Substitutions in an antibody Fv modelled against a Polaromonas STAS domain

The starting design was an antibody Fv whose loops lay against a mostly helical surface of a STAS domain-containing protein from Polaromonas sp. All structures and binding outcomes described here were computed, not measured.

Target sequence: MTEAMTNAAPEALIFPDTVTHNEASGCLDLLRSGAQSWQGNDVRIDASALNKFDSSALAVLLQIKREVQSLGKNLTILGLPKQLQELANLYGIQSVLEN

Starting design: VH: QVQLQQPGAEVVKPGASVRLSCKASGYGYGLNAINWVKQRPGQGLEWIGNIITIVDKTNHNEKFKSKATLTADTSSSTAYMQLSSLTSDDSAVYYCARGDLDLQAFDYWGQGTTLTVSS VL: DVQMTQSPASLSVSVGETVTITCRASENINNYLAWYQQKQGKSPQLLVYAASNLAAGVPSRFSGSGSGTQYSLKINSLQSEDFGSYYCQHINVRSPTFGSGTKLEIK

A model of the two together, with the target as the first chain:
């Protein structure tokens, strides 16, 4: 559900439950739009619903992190699945995803 | 469709350096590495190193760490390997190959560049 | 680094025979193993990934098996186009390691 017009900032942008190569472009477009309209310097992405993925999910997170940083903002990723964290660690990129 | 294009041959003198290229096309989303593999005539395959191009992160076989420098130019979709201080032992075919992190395999290979180090 | 011991180094066989090539890893590699075929003068081509999954377009006469430290590639009913060199590989983004190879020759 999209939050209605309020003075309160949303708690987080929602990373979808399914992000494979088929969903990656659409997922990135939604997160980009959300980051650009985010009020404040600390963009938050909640990935706790993510349960079906391939390495495209990591590629999306890396790309959105670069774009958020180019806006002069910080990114916090919440609830990243353990299996995806282990994959990031295997490739030596886990620190790129951490704040 | 992913394709990896390499020059067919390079001839260089001992002591020189050479930069080999691997131009990729048909990349989709996904975390991919471009791997470099050496094969001397009549010999097996030997991994040199790779670059994970989206984060510009490299890994090397320790044997090649001082010999090979790995870079990528994302605007031209080209990975490079520079080999320094060439000797006759460096004469080989050099392949680039895509490491598909989801398949956990090298699923696409370039045709290879034959490097001849000739005095 | 994981060391891969591949055997045999070479094999002379007739069309129609069944061939098994083995690969032993120095430690448990958890099915992170691929097999490649290389025909004379050509680039290697992927046959098997994750120990037992056939790559797209690979004939069903090829199969991979194994776990832990021991893995095999089996070719049933060998065809004349199957000769060449075969390599196993421990797949690791930071330090992949190839076996020494098996040259398969048609008798």
């Amino acid at each position: 559900m999209t939050e209605a017009m309020t003075n309160a900032a949303p708690e987080a942008l929602i990373f979808p439950d399914t992000v494979t190569h088929n969903e990656a472009s659409g997922c990135l477009d939604l997160l980009r739009s959300g980051a650009q309209s985010w009020q404040g310097n600390d963009v938050r992405i909640d990935a706790s619903a993510l349960n079906k993925f391939d390495s495209s999910a990591l590629a999306v997170l890396l790309q959105i992190k670069r774009e958020v940083q180019s806006l002069g903002k910080n990114l916090t990723i919440l609830g990243l699945p353990k299996q995806l964290q282990e994959l990031a660690n295997l490739y030596g990129i886990q620190s790129v995803l951490e704040n | 469709q992913v394709q990896l294009q390499q020059p067919g041959a390079e001839v260089v003198k001992p002591g020189a350096s050479v930069r080999l290229s691997c131009k990729a096309s048909g990349y989709g989303y996904g975390l991919n590495a471009i791997n470099w593999v050496k094969q001397r005539p009549g010999q097996g395959l030997e991994w040199i190193g790779n670059i994970i191009t989206i984060v510009d992160k490299t890994n090397h076989n320790e044997k090649f760490k001082s010999k090979a420098t790995l870079t990528a130019d994302t605007s031209s979709s080209t990975a490079y390997m520079q080999l320094s201080s060439l000797t006759s032992d460096d004469s080989a075919v050099y392949y680039c190959a895509r490491g598909d992190l989801d398949l956990q395999a090298f699923d696409y290979w370039g045709q290879g560049t034959t490097l001849t180090v000739s005095s | 680094d994981v060391q891969m011991t591949q055997s045999p180094a070479s094999l002379s066989v007739s069309v129609g025979e069944t061939v098994t090539i083995t690969c032993r890893a120095s430690e448990n590699i958890n099915n992170y193993l691929a097999w490649y075929q290389q025909k004379q003068g050509k680039s290697p081509q992927l046959l098997v990934y994750a120990a037992s999954n056939l790559a797209a377009g690979v004939p069903s006469r090829f199969s991979g098996s194994g776990s832990g430290t021991q893995y095999s590639l089996k070719i049933n009913s060998l065809q004349s186009e199957d000769f060449g060199s075969y390599y196993c590989q421990h797949i690791n983004v930071r330090s992949p390691t190839f076996g020494s190879g098996t040259k398969l020759e048609i008798k």

Numbering is sequential along each chain. HC and LC mark heavy- and light-chain positions, and unprefixed residues belong to the target. HC Y29 rested on A24, S25 and L28. HC L31, HC I54 and HC V55 together covered L58, A59 and L62, while HC D102 hydrogen-bonded to S55. HC L101 and LC V93 met Y91, and LC R94 bonded to the backbone of N89 and L90. Each mutant was built from and compared with the best design so far, termed the incumbent.

HC G30N, HC K57L and HC Q104L together had no appreciable predicted effect on binding, and the starting design stayed. HC L57 gave up the lysine's packing on G92, while HC N30 and HC L104 only grazed the target, so little new interface formed.

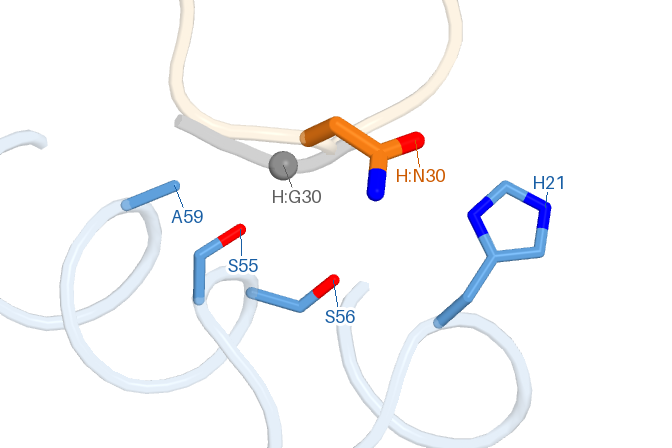
HC G30N near H21, S55, S56 and A59, with the old side chain gray, the new one orange and target residues blue. Here and below, any dashes link polar atoms that lie close in one sampled model; the discussion ignores those that don't recur across predictions.

HC I54K, HC L101G and LC V93A were predicted to be detrimental. No reliable pose emerged, so new contacts could not be read. Lysine put a charge where isoleucine had covered A59 and L62, near R66, and the other substitutions trimmed side chains from Y91; any of these could have contributed.

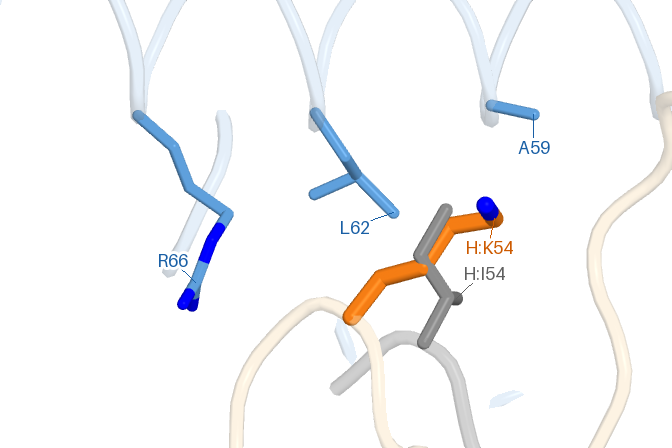
HC I54K beside A59, L62 and R66.

The binder was changed by HC Y29S and HC G30D, and predicted binding was impaired. Its placement was uncertain. Serine probably could not replace the tyrosine's packing, and aspartate added a charge close to the target surface.

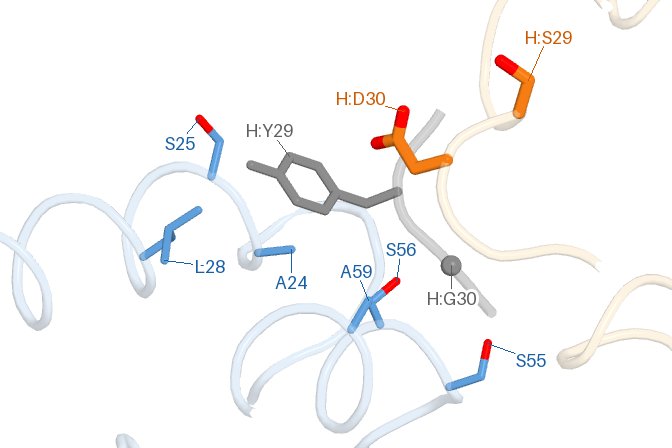
HC Y29S and HC G30D, laid onto the earlier pose, with A24, S25, L28, S55, S56 and A59.

Swapping in HC I54V and HC D102E gave a weaker predicted binder, without a dependable pose. Although conservative, the substitutions shortened a side chain lying on A59 and L62 and lengthened one bonded to S55, suggesting that reach mattered at one or both sites.

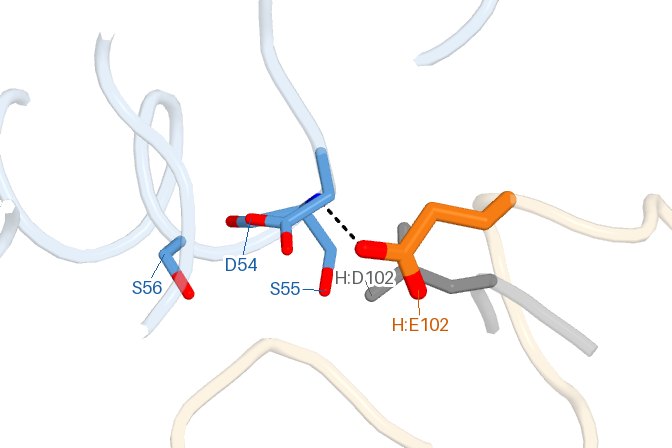
HC D102E beside D54, S55 and S56.

With HC Y29N, HC G30N and HC D102Y, the modelled hold was much looser. The complex could not be placed with confidence. HC G30N had been tolerated earlier, so suspicion fell on the lost ring at HC 29 or the bulky replacement for the aspartate at S55.

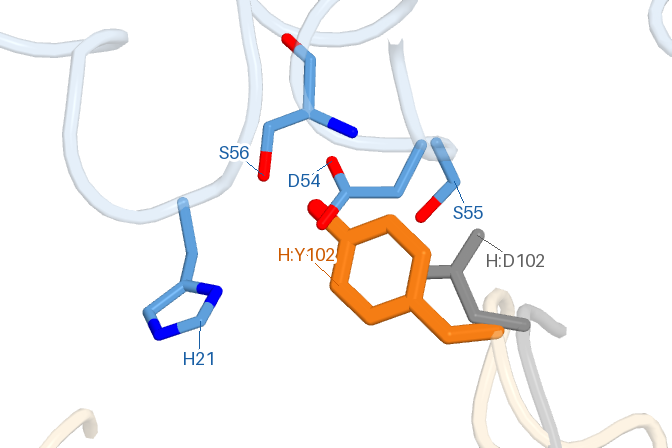
HC D102Y, laid onto the earlier pose, with H21, D54, S55 and S56.

The mutant carrying HC L101F and HC Q104F was predicted to be affinity-enhancing and became the incumbent. HC F101 kept the leucine's packing and backbone hydrogen bond with Y91. HC F104 lay against L90 and Y91, where glutamine had made no stable contact, and HC L31 gained packing on S55. Aromatic rings plausibly covered this hydrophobic patch more fully, although the two substitutions were not separated.

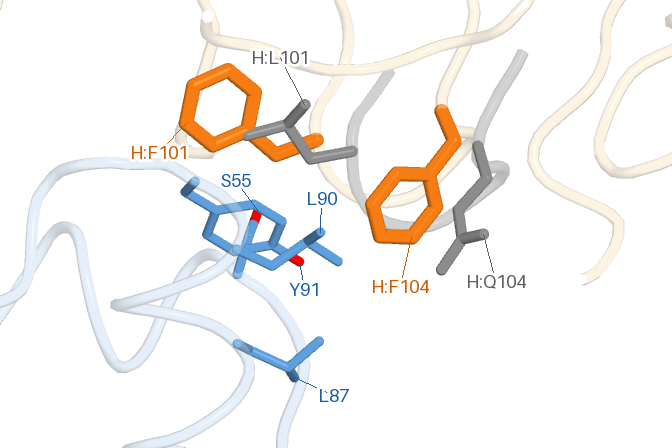
HC L101F and HC Q104F with S55, L87, L90 and Y91.

HC Y29L with HC L31Y was strongly unfavorable in the prediction, and no trustworthy pose was found. HC L31 had nestled among S55, L58 and Y91, where tyrosine may have fitted poorly; the ring contacting A24 was also removed.

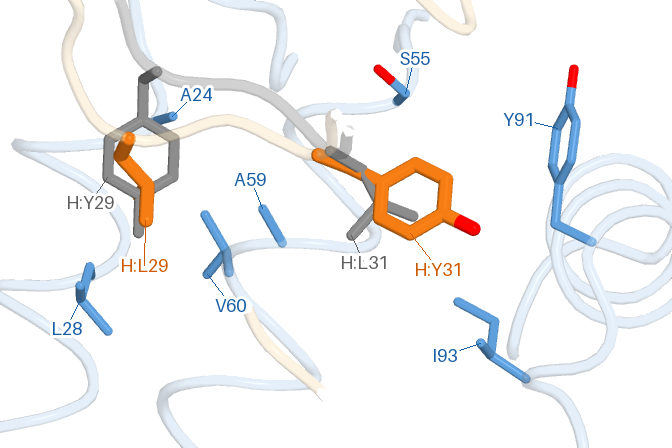
HC Y29L and HC L31Y with A24, L28, S55, A59, V60, Y91 and I93.

HC I34M, LC I91V and LC R94Q were predicted to be beneficial, and all were carried forward. The first two positions made no stable target contact before or after. LC Q94 only brushed L90 and G92, giving up the arginine's bond to the N89 backbone, while HC L31 gained packing on A59. These contacts did not readily explain the improvement.

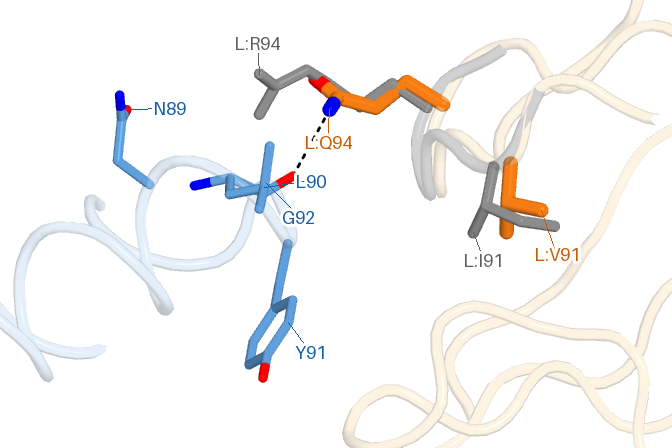
LC R94Q and LC I91V with N89, L90, Y91 and G92.

HC Y29F, HC I52F and HC D102T brought a large predicted impairment and left the pose unresolved. Threonine removed a like-charge pairing with D54 but may have been unable to reproduce the aspartate's bonds to S55. Added bulk at HC 52, near Y91 and I93, or loss of the HC 29 hydroxyl could also have been responsible.

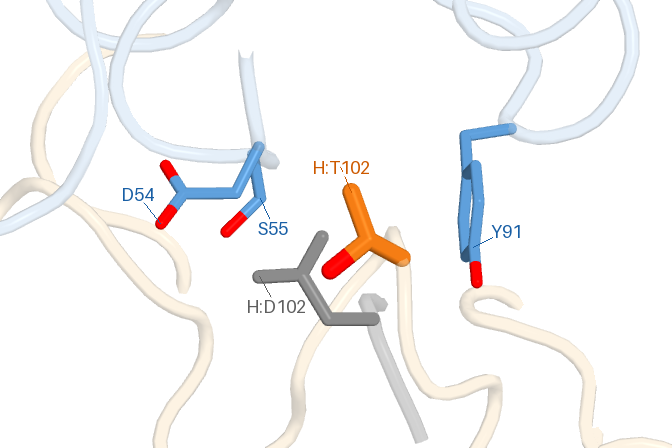
HC D102T beside D54, S55 and Y91.

Introducing HC Y29R and LC V91S yielded a much stronger predicted binder, the new incumbent. HC R29 packed on H21, whereas tyrosine had touched A24 and S25. LC S91, like the valine, made no stable target contact, but nearby LC Q94 now packed on Y91 and G92. The gain may have come from the arginine's long reach, from a resettled light-chain loop, or from both.

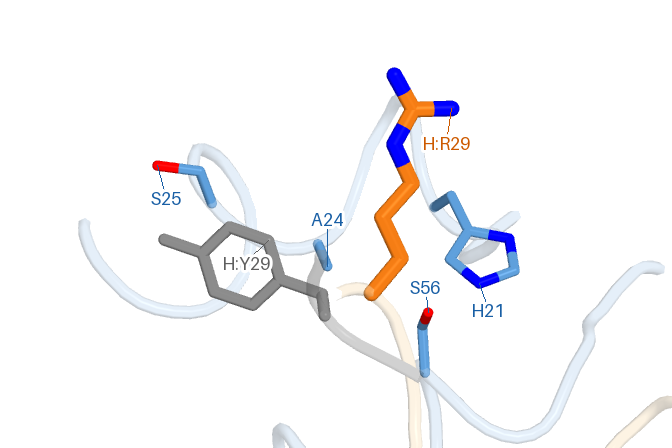
HC Y29R with H21, A24, S25 and S56.

HC R29Y, HC L31I and LC Q94R loosened the predicted hold greatly. The two reversions exchanged H21 for A24 and S25 and traded the glutamine's contacts with L90 and Y91 for a bond to N89. HC I31 kept the backbone bond to S55 and reached I93, but lost packing on S55, L62 and Y91, perhaps because it branches nearer the backbone than leucine.

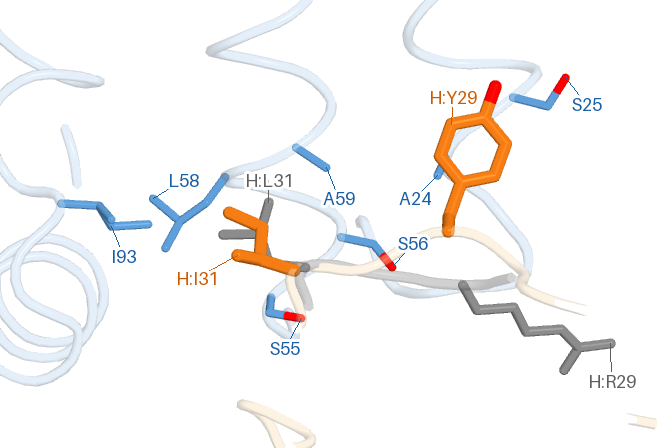
HC L31I and HC R29Y with A24, S25, S55, S56, L58, A59 and I93.

The combination of HC I54Y and LC Q94W was predicted to lower affinity sharply. No credible pose was obtained. Large rings may have crowded the helix at A59 and L62, or the site where glutamine had bonded to the L90 backbone.

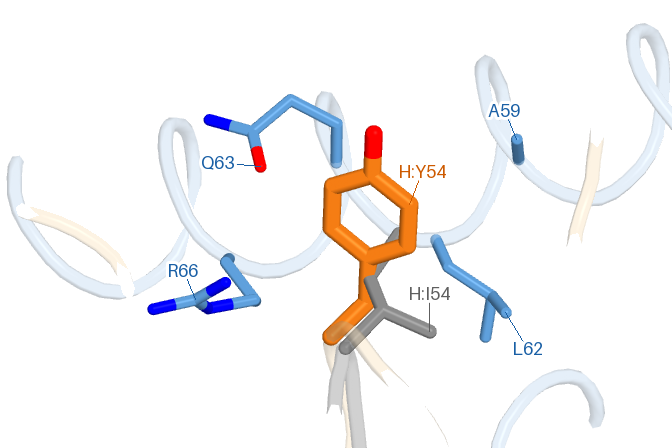
HC I54Y beside A59, L62, Q63 and R66.

HC L31H with LC V93M was computed to be highly unfavorable. LC M93 still packed on Y91, but HC H31 retained only the S55 backbone bond and packing on A59. A polar ring seemed a poor match for the hydrophobic surface of L58, L62 and Y91.

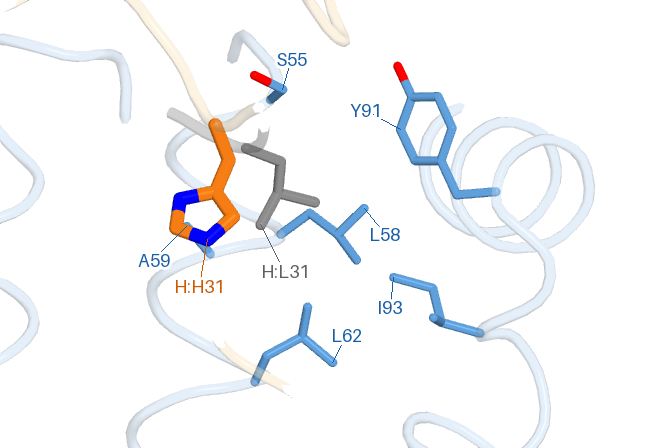
HC L31H with S55, L58, A59, L62, Y91 and I93.

HC L31W and HC K57S were predicted to be severely detrimental. Neither new residue held a stable contact, so the leucine's packing and the lysine's bond to the G92 backbone disappeared, as did the bond from HC I54 to R66. Tryptophan was probably too large for the site.

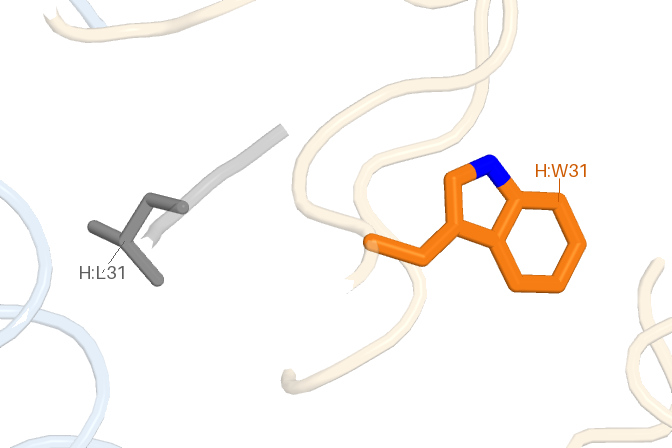
HC L31W, with the old binder laid onto the new pose and no target residue close enough to be drawn.

After HC L31V and LC Q94M, modelled binding was greatly impaired. The shorter valine kept S55, L58 and A59 but no longer reached L62 or Y91. Methionine, lacking the glutamine's amide, lost the bond to L90 and packed only on G92.

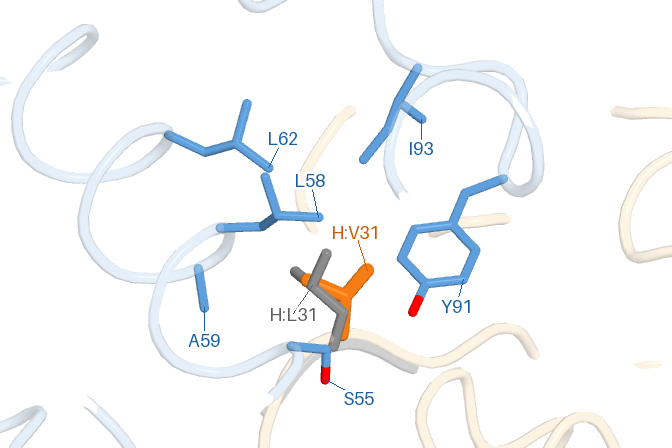
HC L31V with S55, L58, A59, L62, Y91 and I93.

Swapping in HC L31F and LC Y32S produced a far weaker predicted binder. Phenylalanine preserved most of the leucine's contacts, exchanging L58 for I93, while serine abandoned the tyrosine's packing on L90. Either a poorer fit at HC 31 or the uncovering of L90 could have accounted for the decline.

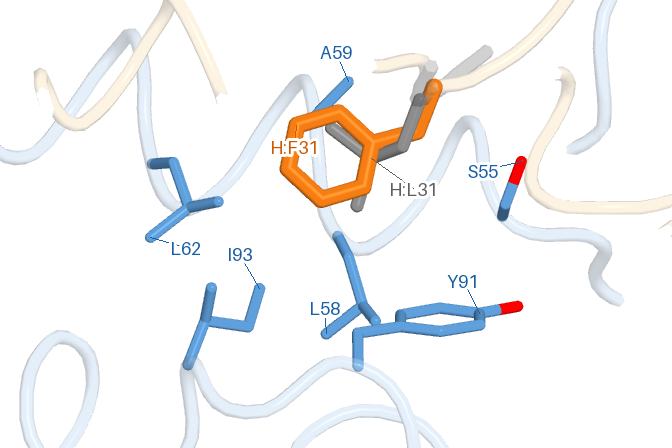
HC L31F with S55, L58, A59, L62, Y91 and I93.

HC G30I with HC I54W made the predicted hold far looser. HC I30 lost the glycine's backbone bond to S56, and neighboring HC L31 lost its bond and packing with S55, suggesting that the loop had been pushed away. HC W54 kept A59 and the R66 bond but not L62.

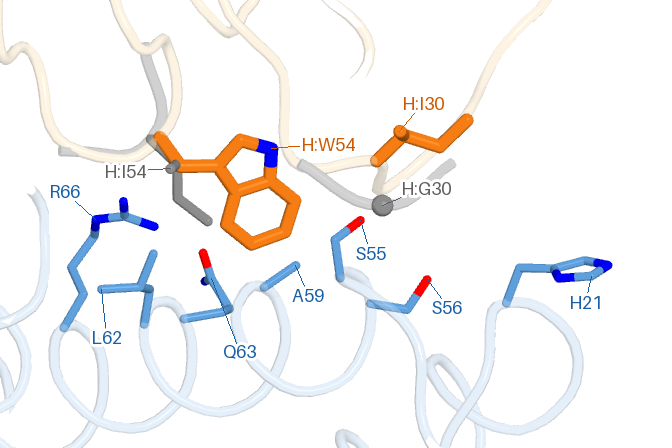
HC I54W and HC G30I with H21, S55, S56, A59, L62, Q63 and R66.

The best design overall carried HC Y29R, HC I34M, HC L101F, HC Q104F, LC I91S and LC R94Q. It was predicted to bind far better than the starting design, with a confidently modelled interface.

Final design: VH: QVQLQQPGAEVVKPGASVRLSCKASGYGRGLNAMNWVKQRPGQGLEWIGNIITIVDKTNHNEKFKSKATLTADTSSSTAYMQLSSLTSDDSAVYYCARGDFDLFAFDYWGQGTTLTVSS VL: DVQMTQSPASLSVSVGETVTITCRASENINNYLAWYQQKQGKSPQLLVYAASNLAAGVPSRFSGSGSGTQYSLKINSLQSEDFGSYYCQHSNVQSPTFGSGTKLEIK

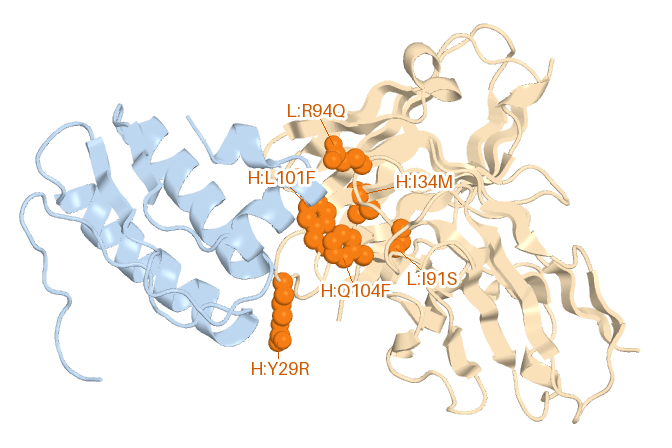
The final complex, with the target pale blue, the binder pale orange and side chains that differ from the start as orange spheres.

Because substitutions were always combined, preferences at single positions remained inferences. The predictions favored aliphatic side chains on the helix bearing L58, A59 and L62: leucine at HC 31, isoleucine at HC 54 and valine at HC 55. They favored aromatic cover for L90 and Y91, from phenylalanines at HC 101 and HC 104 and tyrosine at LC 32, supported by LC V93 and hydrogen bonding from LC Q94. Near S55 and S56 they favored glycine at HC 30 and aspartate at HC 102, despite the nearby D54, with arginine at HC 29 reaching H21. The changes to avoid were replacing HC L31, HC I54 or HC D102, even conservatively, and stripping side chains from around L90 and Y91, since every mutant that did so was predicted to bind less well.